The starting design is a 113-residue nanobody set against an Activator of Hsp90 ATPase homologue 1/2-like C-terminal domain-containing protein from Jiangella.

Target sequence: MRAPGTVRRTADGRVEIRFERRFGHPPGATLFFHPTDEQRERFGVAPEPVTGRMIAADPPHLLEYTWGTETLRWELTPDGGGCLLVFRNTIDDPDAGPAVAAGWHAGLEILDAALSGRAVDWDTWQRAAALQKQYEEQS

Starting binder: DVQLVESGGGLVQPGGSLRLSCAASESSFSLYIMAWYRQGPGEQRELVAVISGNGMKLYADSVKGRFTISRDNAKNMVYLLMSNLRPEDTAVYYCNRFGGTPWGQGTQVTVSS

Folding the sequences together gives this model.
């Protein structure tokens, strides 16, 4: 079962976007793809290179870092021959939560297709737009 | 197959500089978070620096301010510019995807008088 992500206000007034995803592959480098670019492209600007701060790293299980004011966390744990991904993105702008969640949701669908050897044969822009409406309705 | 070829190591004096290069045969290279690691004599391989496909850079505290990671996605290259080198930086340096296998041969950096 593929649950939607959650968008939650944190105690400090920020917003946490969170996804859980199961994959049939054990933890590995292919699960640490370039996630930020897909979200940035969806929301309008190719990011300029910036230096983030590494908060925690334990390859291939954990990478947590800052990106501007955002925090991103990729956590992979073994799960029955495959793995469970827990992904978190914490952002300052609560009004951006649904759009950011939609971008990550669509990006994780693309990752799942790539890991499964399936072609991305849908309109990914239309998919992200439909997801954004769904996340807005949850709020 | 992923192939990784590190180069640019050598013997250098303390305070000196070196630029390491890594050629990767990875399809979709720009999607991967790439890293440099090093393994000193009798030590475990340790993470030194990380770079995302769009150029976000993360550093271990031991090299912060002295080393610069960069990449050229058109050429499938990752670089490590090492400045103000110290004897403690002596190691075999490896590049890889964050959490990737297999490893290349590495490139030896020796910082000595």
């Amino acid at each position: 079962m593929r649950a939607p992500g959650t968008v939650r206000r944190t105690a400090d007034g920020r917003v946490e976007i969170r996804f859980e995803r199961r994959f049939g592959h054990p933890p590995g480098a292919t699960l640490f793809f370039h996630p930020t670019d897909e979200q940035r492209e969806r929301f309008g600007v190719a990011p300029e290179p910036v230096t983030g701060r590494m908060i925690a790293a334990d390859p291939p299980h954990l990478l947590e870092y800052t990106w501007g004011t955002e925090t991103l966390r990729w956590e992979l744990t073994p799960d029955g021959g495959g793995c469970l991904l827990v992904f978190r993105n914490t952002i300052d702008d609560p009004d951006a939560g649904p759009a950011v969640a939609a971008g990550w949701h669509a990006g994780l669908e693309i990752l799942d297709a790539a890991l499964s050897g399936r072609a991305v044969d849908w309109d990914t822009w239309q998919r992200a737009a439909a997801l954004q409406k769904q996340y807005e309705e949850q709020s | 197959d992923v192939q990784l070829v590190e180069s640019g190591g050598g013997l250098v004096q303390p305070g000196g500089s070196l630029r390491l290069s890594c050629a990767a045969s990875e399809s979709s290279f720009s999607l991967y978070i790439m890293a440099w690691y090093r393994q000193g004599p009798g030590e475990q391989r340790e993470l030194v620096a990380v770079i995302s496909g769009n150029g976000m850079k993360l550093y271990a505290d031991s090299v912060k301010g002295r080393f610069t990671i960069s990449r050229d996605n058109a050429k499938n290259m990752v670089y490590l510019l090492m400045s103000n080198l110290r004897p403690e930086d002596t190691a075999v340096y490896y590049c890889n995807r964050f959490g990737g296998t297999p490893w290349g041969q590495g490139t030896q950096v020796t910082v000595s008088s």

Residues are numbered sequentially along each chain, without an antibody numbering scheme. All structures and binding effects here come from computation, not experiment.

The binder's CDR2 lies along a target strand and the loop leading into it. Its Lys57 forms backbone hydrogen bonds with target Val50 and Gly52, Met56 rests on target Tyr65 and Trp67, and Leu58 covers target Gly52, Arg53, Met54 and Tyr65. In CDR3, Phe98 sits in a hydrophobic patch formed by target Phe32, Ala57, Pro59, Leu62 and Leu63. In CDR1, the backbone of Leu31 pairs with that of target His34. Each trial edits the parent sequence, meaning the best binder so far, and is compared with it.

Trial 1 puts phenylalanine in place of Val50, glutamate in place of Ser52 and alanine in place of Gly99. Predicted affinity falls. The original residues only graze the target, and the variant cannot be placed reliably. Larger side chains may crowd the interface, but no single edit can be blamed.

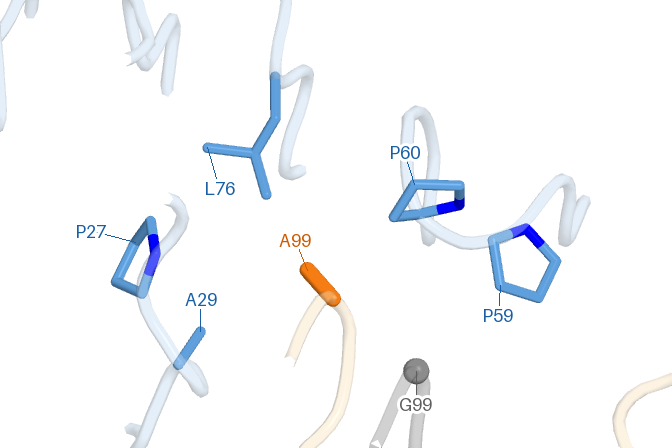
Alanine in place of Gly99 near target Ala29, Pro59 and Pro60, with the old residue gray, the new one orange and the target blue. Each close-up shows one of several predicted models, with close polar atoms joined by dashes; the description keeps to bonds found in a majority of the models.

With histidine in place of Gly53, isoleucine in place of Met56 and isoleucine in place of Arg97, trial 2 leaves predicted binding about unchanged. Binder position 56 keeps target Trp67 and trades Tyr65 for His34, while the other new residues make only glancing contact. The edits are tolerated together but not kept.

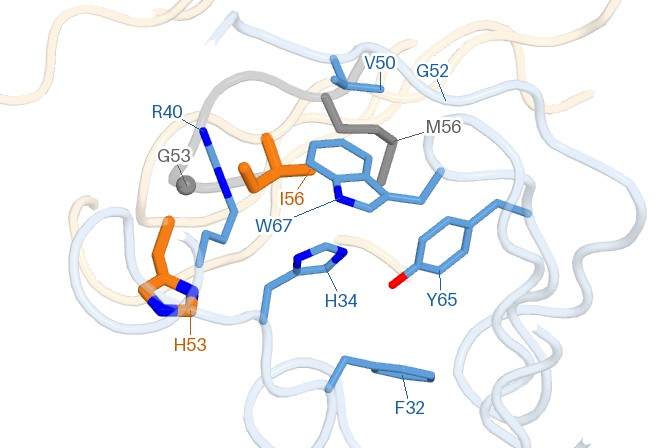
Isoleucine in place of Met56 and histidine in place of Gly53, with target Phe32, His34, Tyr65 and Trp67.

Trial 3, tyrosine in place of Asn54, comes out about level in the prediction. The asparagine lies against target Asp37 and the tyrosine against neighbouring Thr36, apparently an even exchange. The parent sequence stays.

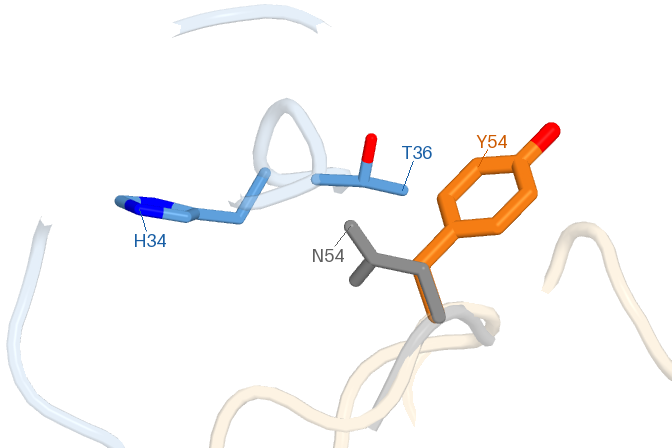
Tyrosine in place of Asn54 beside target His34 and Thr36, with the old binder overlaid on the new pose.

Trial 4 has arginine in place of Gly100 and is predicted to bind worse. The glycine just brushes target Ala29, and the variant finds no dependable pose. CDR3 may need glycine's small size or backbone freedom here, though there are no new contacts to confirm this.

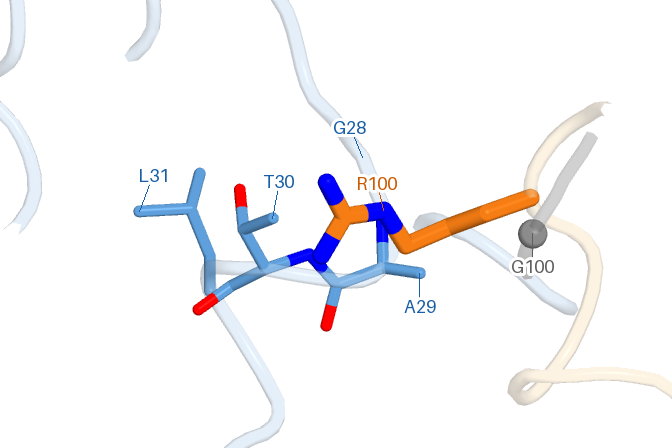
Arginine in place of Gly100, overlaid on the earlier pose near target Gly28 through Leu31.

In trial 5, tyrosine in place of Phe98, predicted affinity rises. The ring keeps the same hydrophobic neighbours, and the residue now hydrogen-bonds to the backbone of target Asp58 and Leu62. The added hydroxyl probably satisfies polar backbone groups at the edge of an otherwise greasy patch. This variant becomes the parent sequence.

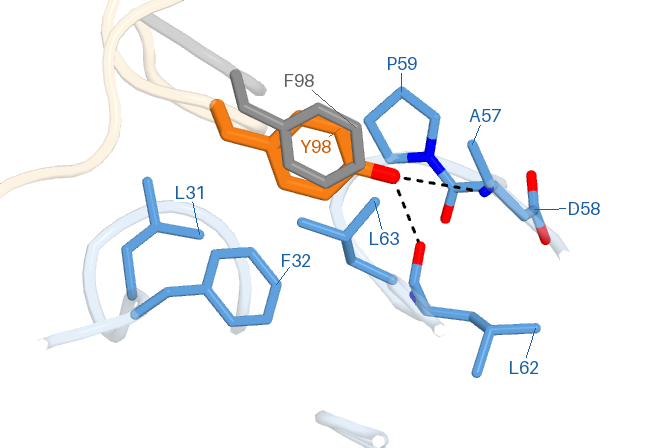
Tyrosine in place of Phe98, with target Phe32, Asp58, Pro59, Leu62 and Leu63.

Trial 6 combines methionine in place of Ile33, leucine in place of Tyr98 and glutamate in place of Thr101. Predicted binding is improved. Where binder Ile33 touches target Leu63, the longer, flexible methionine also reaches target Phe32, Phe33 and Tyr65, and its backbone pairs with that of Phe32. Binder Leu98 keeps part of the hydrophobic patch but loses tyrosine's hydrogen bonds, and Glu101 hardly meets the target. Methionine looks the likeliest contributor, although it is not tested alone. All three edits are carried forward.

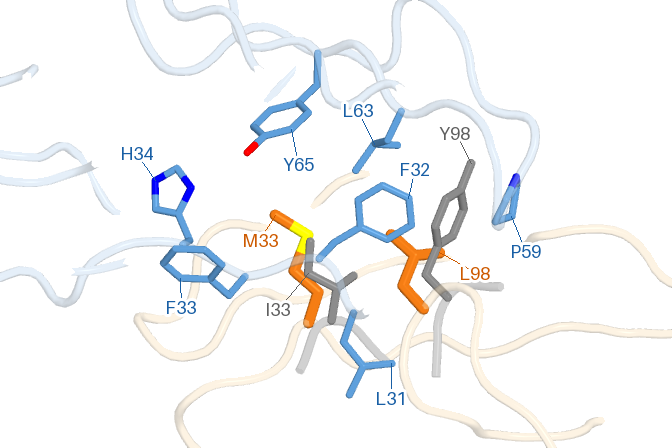
Leucine in place of Tyr98 and methionine in place of Ile33, with target Phe32, Phe33, Pro59, Leu63 and Tyr65.

Proline in place of Asn54, in trial 7, reduces predicted binding. In this parent sequence the asparagine hydrogen-bonds to target Asp37. Proline has no polar side chain and instead leans on target His34 and Thr36. The lost bond or a stiffer loop could be responsible.

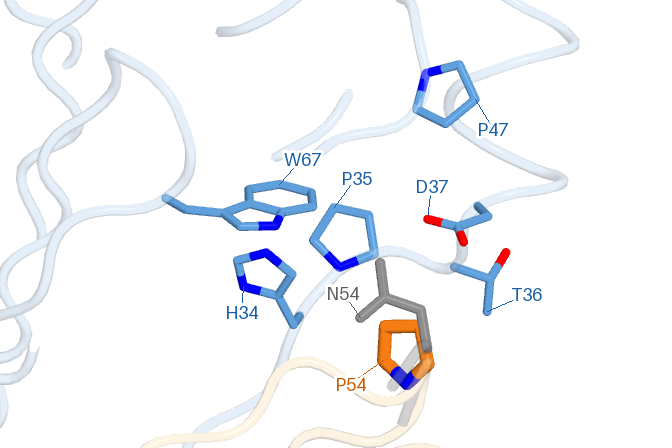
Proline in place of Asn54, beside target His34, Thr36 and Asp37.

Trial 8 brings threonine in place of Ser28, alanine in place of Lys57 and phenylalanine in place of Leu98. Predicted affinity holds about steady. Phenylalanine covers more of the patch, adding target Ala57, Pro60 and Leu62, but the binder shifts, losing the hydrogen bonds from its position 57 to target Gly52 and from its Asn54 to target Asp37. Binder position 28 has no lasting contact either way. Gains and losses may cancel, and nothing is kept.

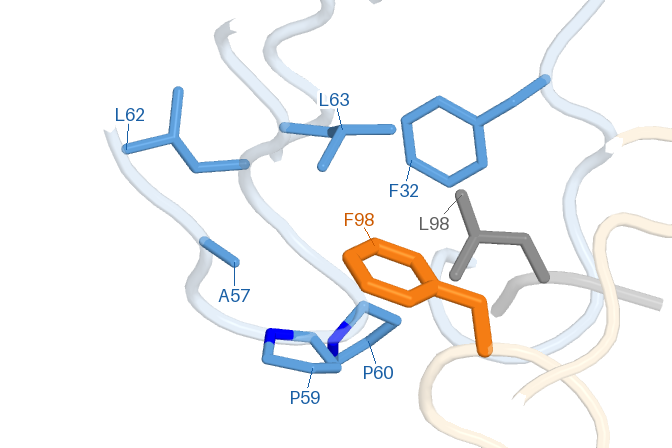
Phenylalanine in place of Leu98, with target Phe32, Ala57, Pro59, Pro60 and Leu62.

Trial 9 puts tryptophan in place of Leu31, alanine in place of Leu58 and histidine in place of Tyr59. By the model, it is far less likely to bind. In the parent sequence, Leu31 meets target Phe33, Leu58 spans target Gly52, Leu63 and Tyr65, and Tyr59 rests on target Thr51. No trustworthy pose emerges for the variant. Shortening Leu58 could leave a hydrophobic gap, but the other edits may matter too.

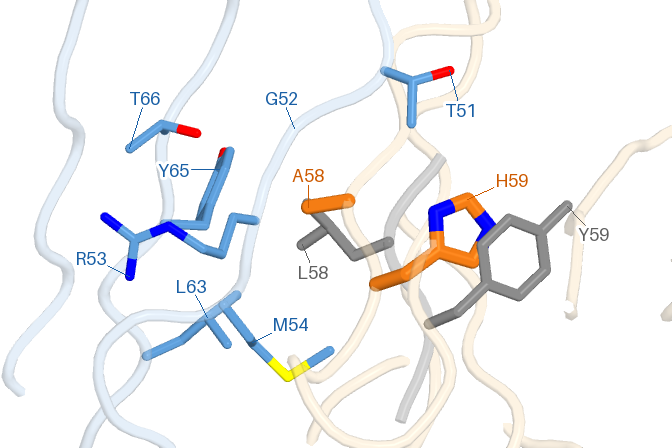
Alanine in place of Leu58 and histidine in place of Tyr59, with target Thr51, Gly52, Leu63 and Tyr65.

With phenylalanine in place of Met33, trial 10 is predicted to bind about as well as the parent sequence, which stays. The ring retains target Phe32 and Leu63 and adds His34, while giving up target Phe33 and Tyr65. This position seems to accept more than one large hydrophobic side chain.

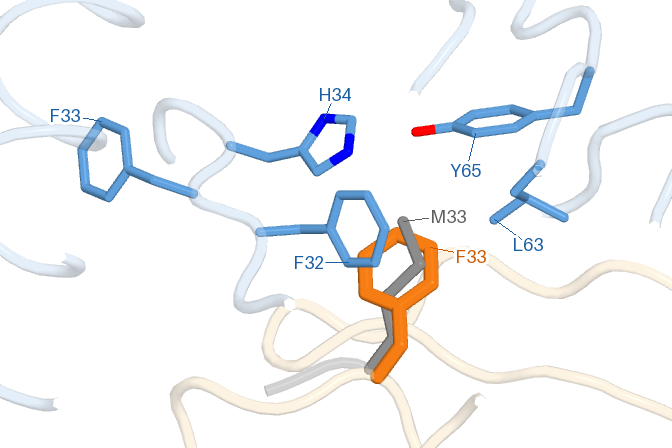
Phenylalanine in place of Met33, among target Phe32, His34, Leu63 and Tyr65.

Trial 11 uses lysine in place of Ser28, serine in place of Asn54 and isoleucine in place of Leu98. Predicted affinity falls sharply. Lysine gains a hydrogen bond to the backbone of target Ala114, but serine loses the one to target Asp37. Isoleucine, which branches closer to the backbone than leucine, keeps target Phe32 and loses Pro59 and Leu63. Binder Leu58 also leaves target Leu63, so thinner central packing plausibly outweighs the new peripheral bond.

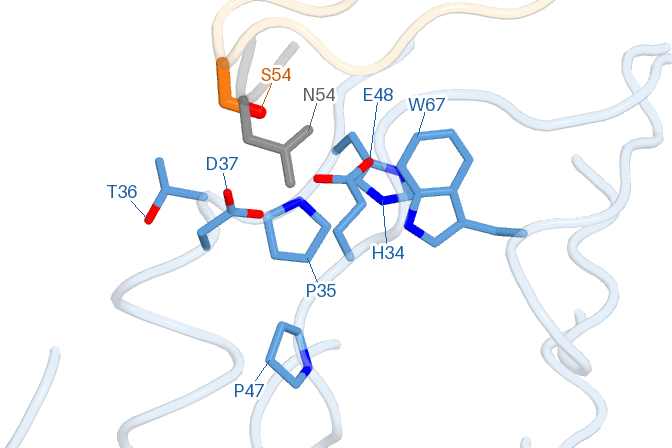
Serine in place of Asn54, near target His34, Thr36 and Asp37.

Trial 12, aspartate in place of Gly99, comes out far behind in the prediction. Glycine skims target Gly28, Pro59 and Pro60, whereas aspartate presses on Gly28 and Pro60, and the binder moves. Its Tyr59 gains backbone hydrogen bonds, but CDR1 loses packing against target Leu31, Phe33 and Leu63. There seems to be little room here for a side chain, and these neighbours offer no partner for a charge.

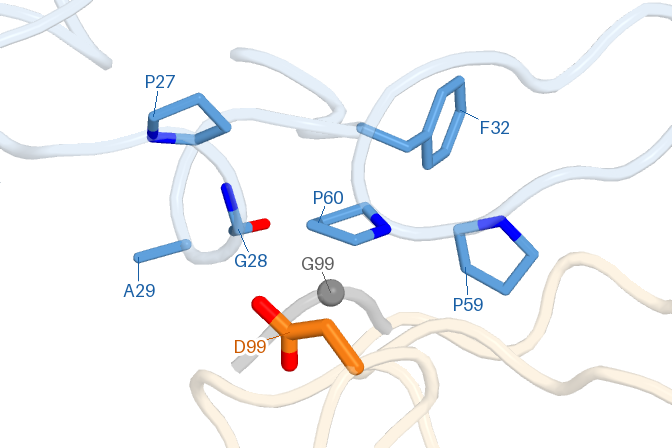
Aspartate in place of Gly99, with target Gly28, Pro59 and Pro60.

Tryptophan in place of Met56, in trial 13, greatly reduces predicted binding. It keeps methionine's partners, target Tyr65 and Trp67, and adds target His34 and Val50. Elsewhere, binder Met33 loses target Leu63 and binder Arg97 loses target Leu31. The bulky ring may disturb the wider fit, but the contacts do not readily explain so large a drop.

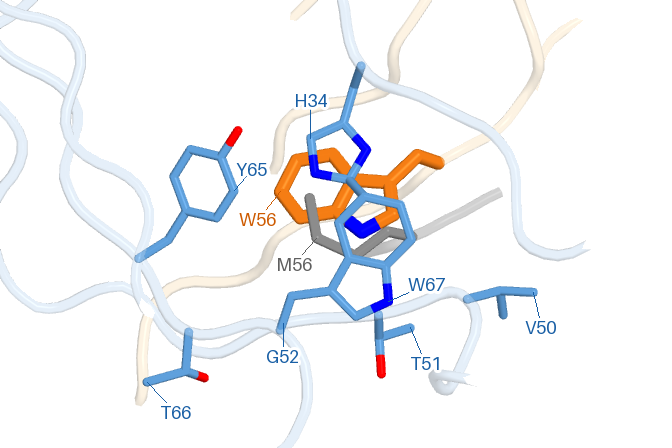
Tryptophan in place of Met56, with target His34, Val50, Tyr65 and Trp67.

Trial 14 has threonine in place of Leu31, valine in place of Tyr32 and isoleucine in place of Arg97, and is predicted to bind much worse. The smaller CDR1 residues no longer hold target Phe33 and Leu31, and binder position 97 moves from target Leu31 to Ala29. Binder Met33 and Leu98 both lose target Leu63. Together, the edits appear to loosen the hydrophobic packing.

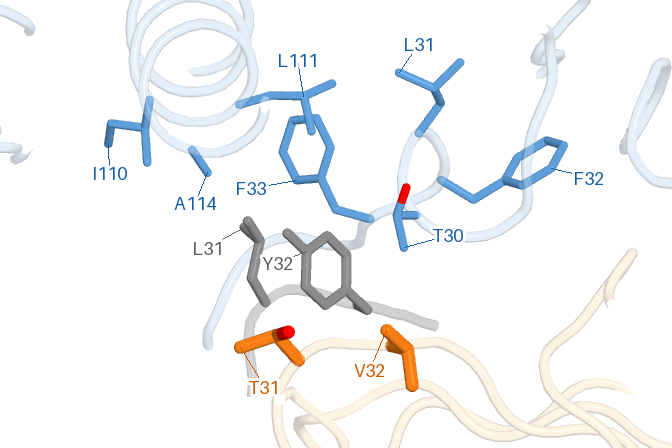
Threonine in place of Leu31 and valine in place of Tyr32, near target Thr30, Leu31 and Phe33.

Trial 15, tyrosine in place of Leu98, comes out ahead in the prediction. Tyrosine gives up target Phe32 but adds target Ala57 and Leu62, and restores the hydrogen bonds to the target backbone at Asp58 and Leu62. It joins the parent sequence. This suggests that trial 6 advanced despite its leucine: a successful group of edits can hide an unhelpful one.

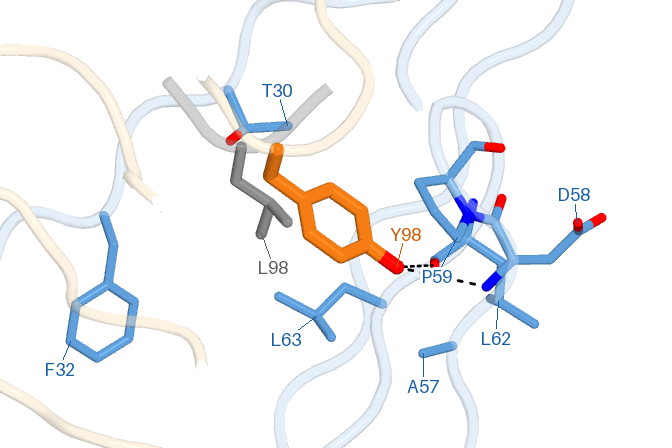
Tyrosine in place of Leu98, with target Ala57, Asp58, Pro59, Leu62 and Leu63.

With valine in place of Gly99, in trial 16, predicted affinity falls. Valine sits against target Gly28 and Pro60, which glycine only grazes. Since valine is uncharged, the shared problem at this position is probably size or lost backbone freedom, consistent with the alanine and aspartate variants.

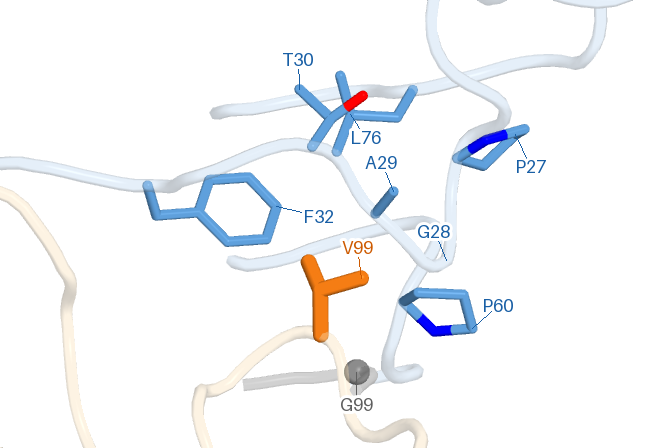
Valine in place of Gly99, beside target Gly28, Ala29 and Pro60.

Trial 17 combines tryptophan in place of Leu31, valine in place of Asn54 and tryptophan in place of Arg97. Predicted binding is reduced. Binder position 31 leaves target Leu31 for Phe33 and Ile110, while position 97, previously in faint contact, takes up target Leu31. Valine meets target Thr36 and Asp37 but lacks the hydrogen bond that asparagine now makes to the backbone of target His34. These exchanges do not single out a cause.

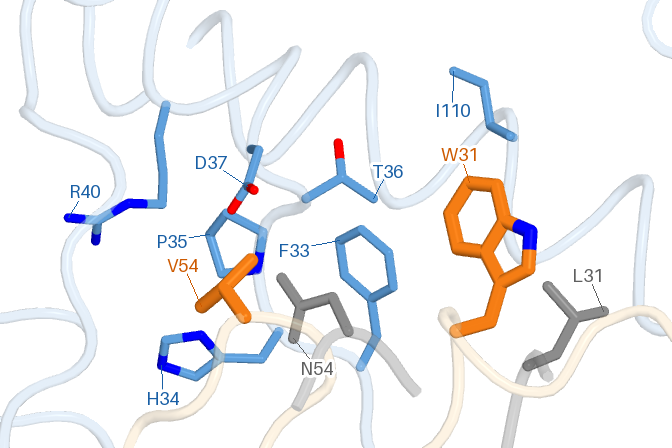
Tryptophan in place of Leu31 and valine in place of Asn54, with target Phe33, His34, Thr36, Asp37 and Ile110.

Trial 18 puts proline in place of Asn54 in the current parent sequence, and predicted binding is essentially unchanged. Proline exchanges the bond and packing at target His34 for contact with Pro35 and Thr36, and is not kept. Unlike in trial 7, there is no bond to target Asp37 to lose. That is at most a partial explanation, since trials 8 and 10 shed that bond without a net penalty.

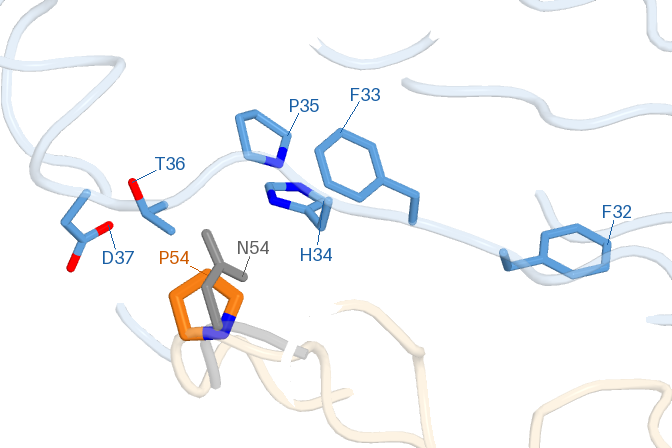
Proline in place of Asn54, with target His34, Pro35 and Thr36.

The best design overall comes from trial 15, with methionine in place of Ile33, tyrosine in place of Phe98 and glutamate in place of Thr101. It is predicted to bind far better than the starting design, with moderate confidence in the modelled interface.

Final binder: DVQLVESGGGLVQPGGSLRLSCAASESSFSLYMMAWYRQGPGEQRELVAVISGNGMKLYADSVKGRFTISRDNAKNMVYLLMSNLRPEDTAVYYCNRYGGEPWGQGTQVTVSS

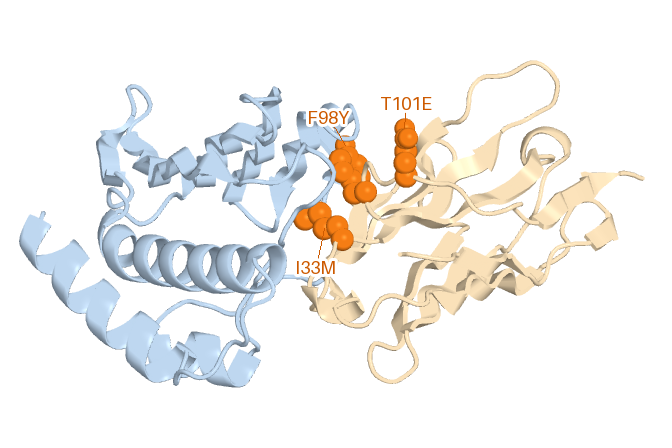
The final complex, with the target pale blue, the binder pale orange and the side chains that differ from the start shown as orange spheres.

For this target, the predictions favor a binder that covers the hydrophobic surface around target Phe32, Leu63 and Tyr65 while satisfying nearby backbone groups. The clearest preference is tyrosine at binder position 98, which offers both a ring for packing and a hydroxyl for hydrogen bonding. Binder position 33 suits a large hydrophobic residue, methionine or phenylalanine, although methionine's benefit is never separated from that of Glu101. In CDR2, the favored arrangement keeps backbone pairing at position 57 between medium-sized hydrophobic side chains at 56 and 58. Asparagine is never bettered at binder position 54, where tolerance for change depends on the rest of the sequence.

The predictions also favor keeping glycine at binder positions 99 and 100 and avoiding tryptophan at 56. Less certainly, because the edits come in groups, they disfavor shrinking binder Leu31, Tyr32 or Leu58, and placing tryptophan at 31 or isoleucine at 98. Extra contacts at the margins do not raise predicted affinity in the trials where packing around target Leu63 is lost.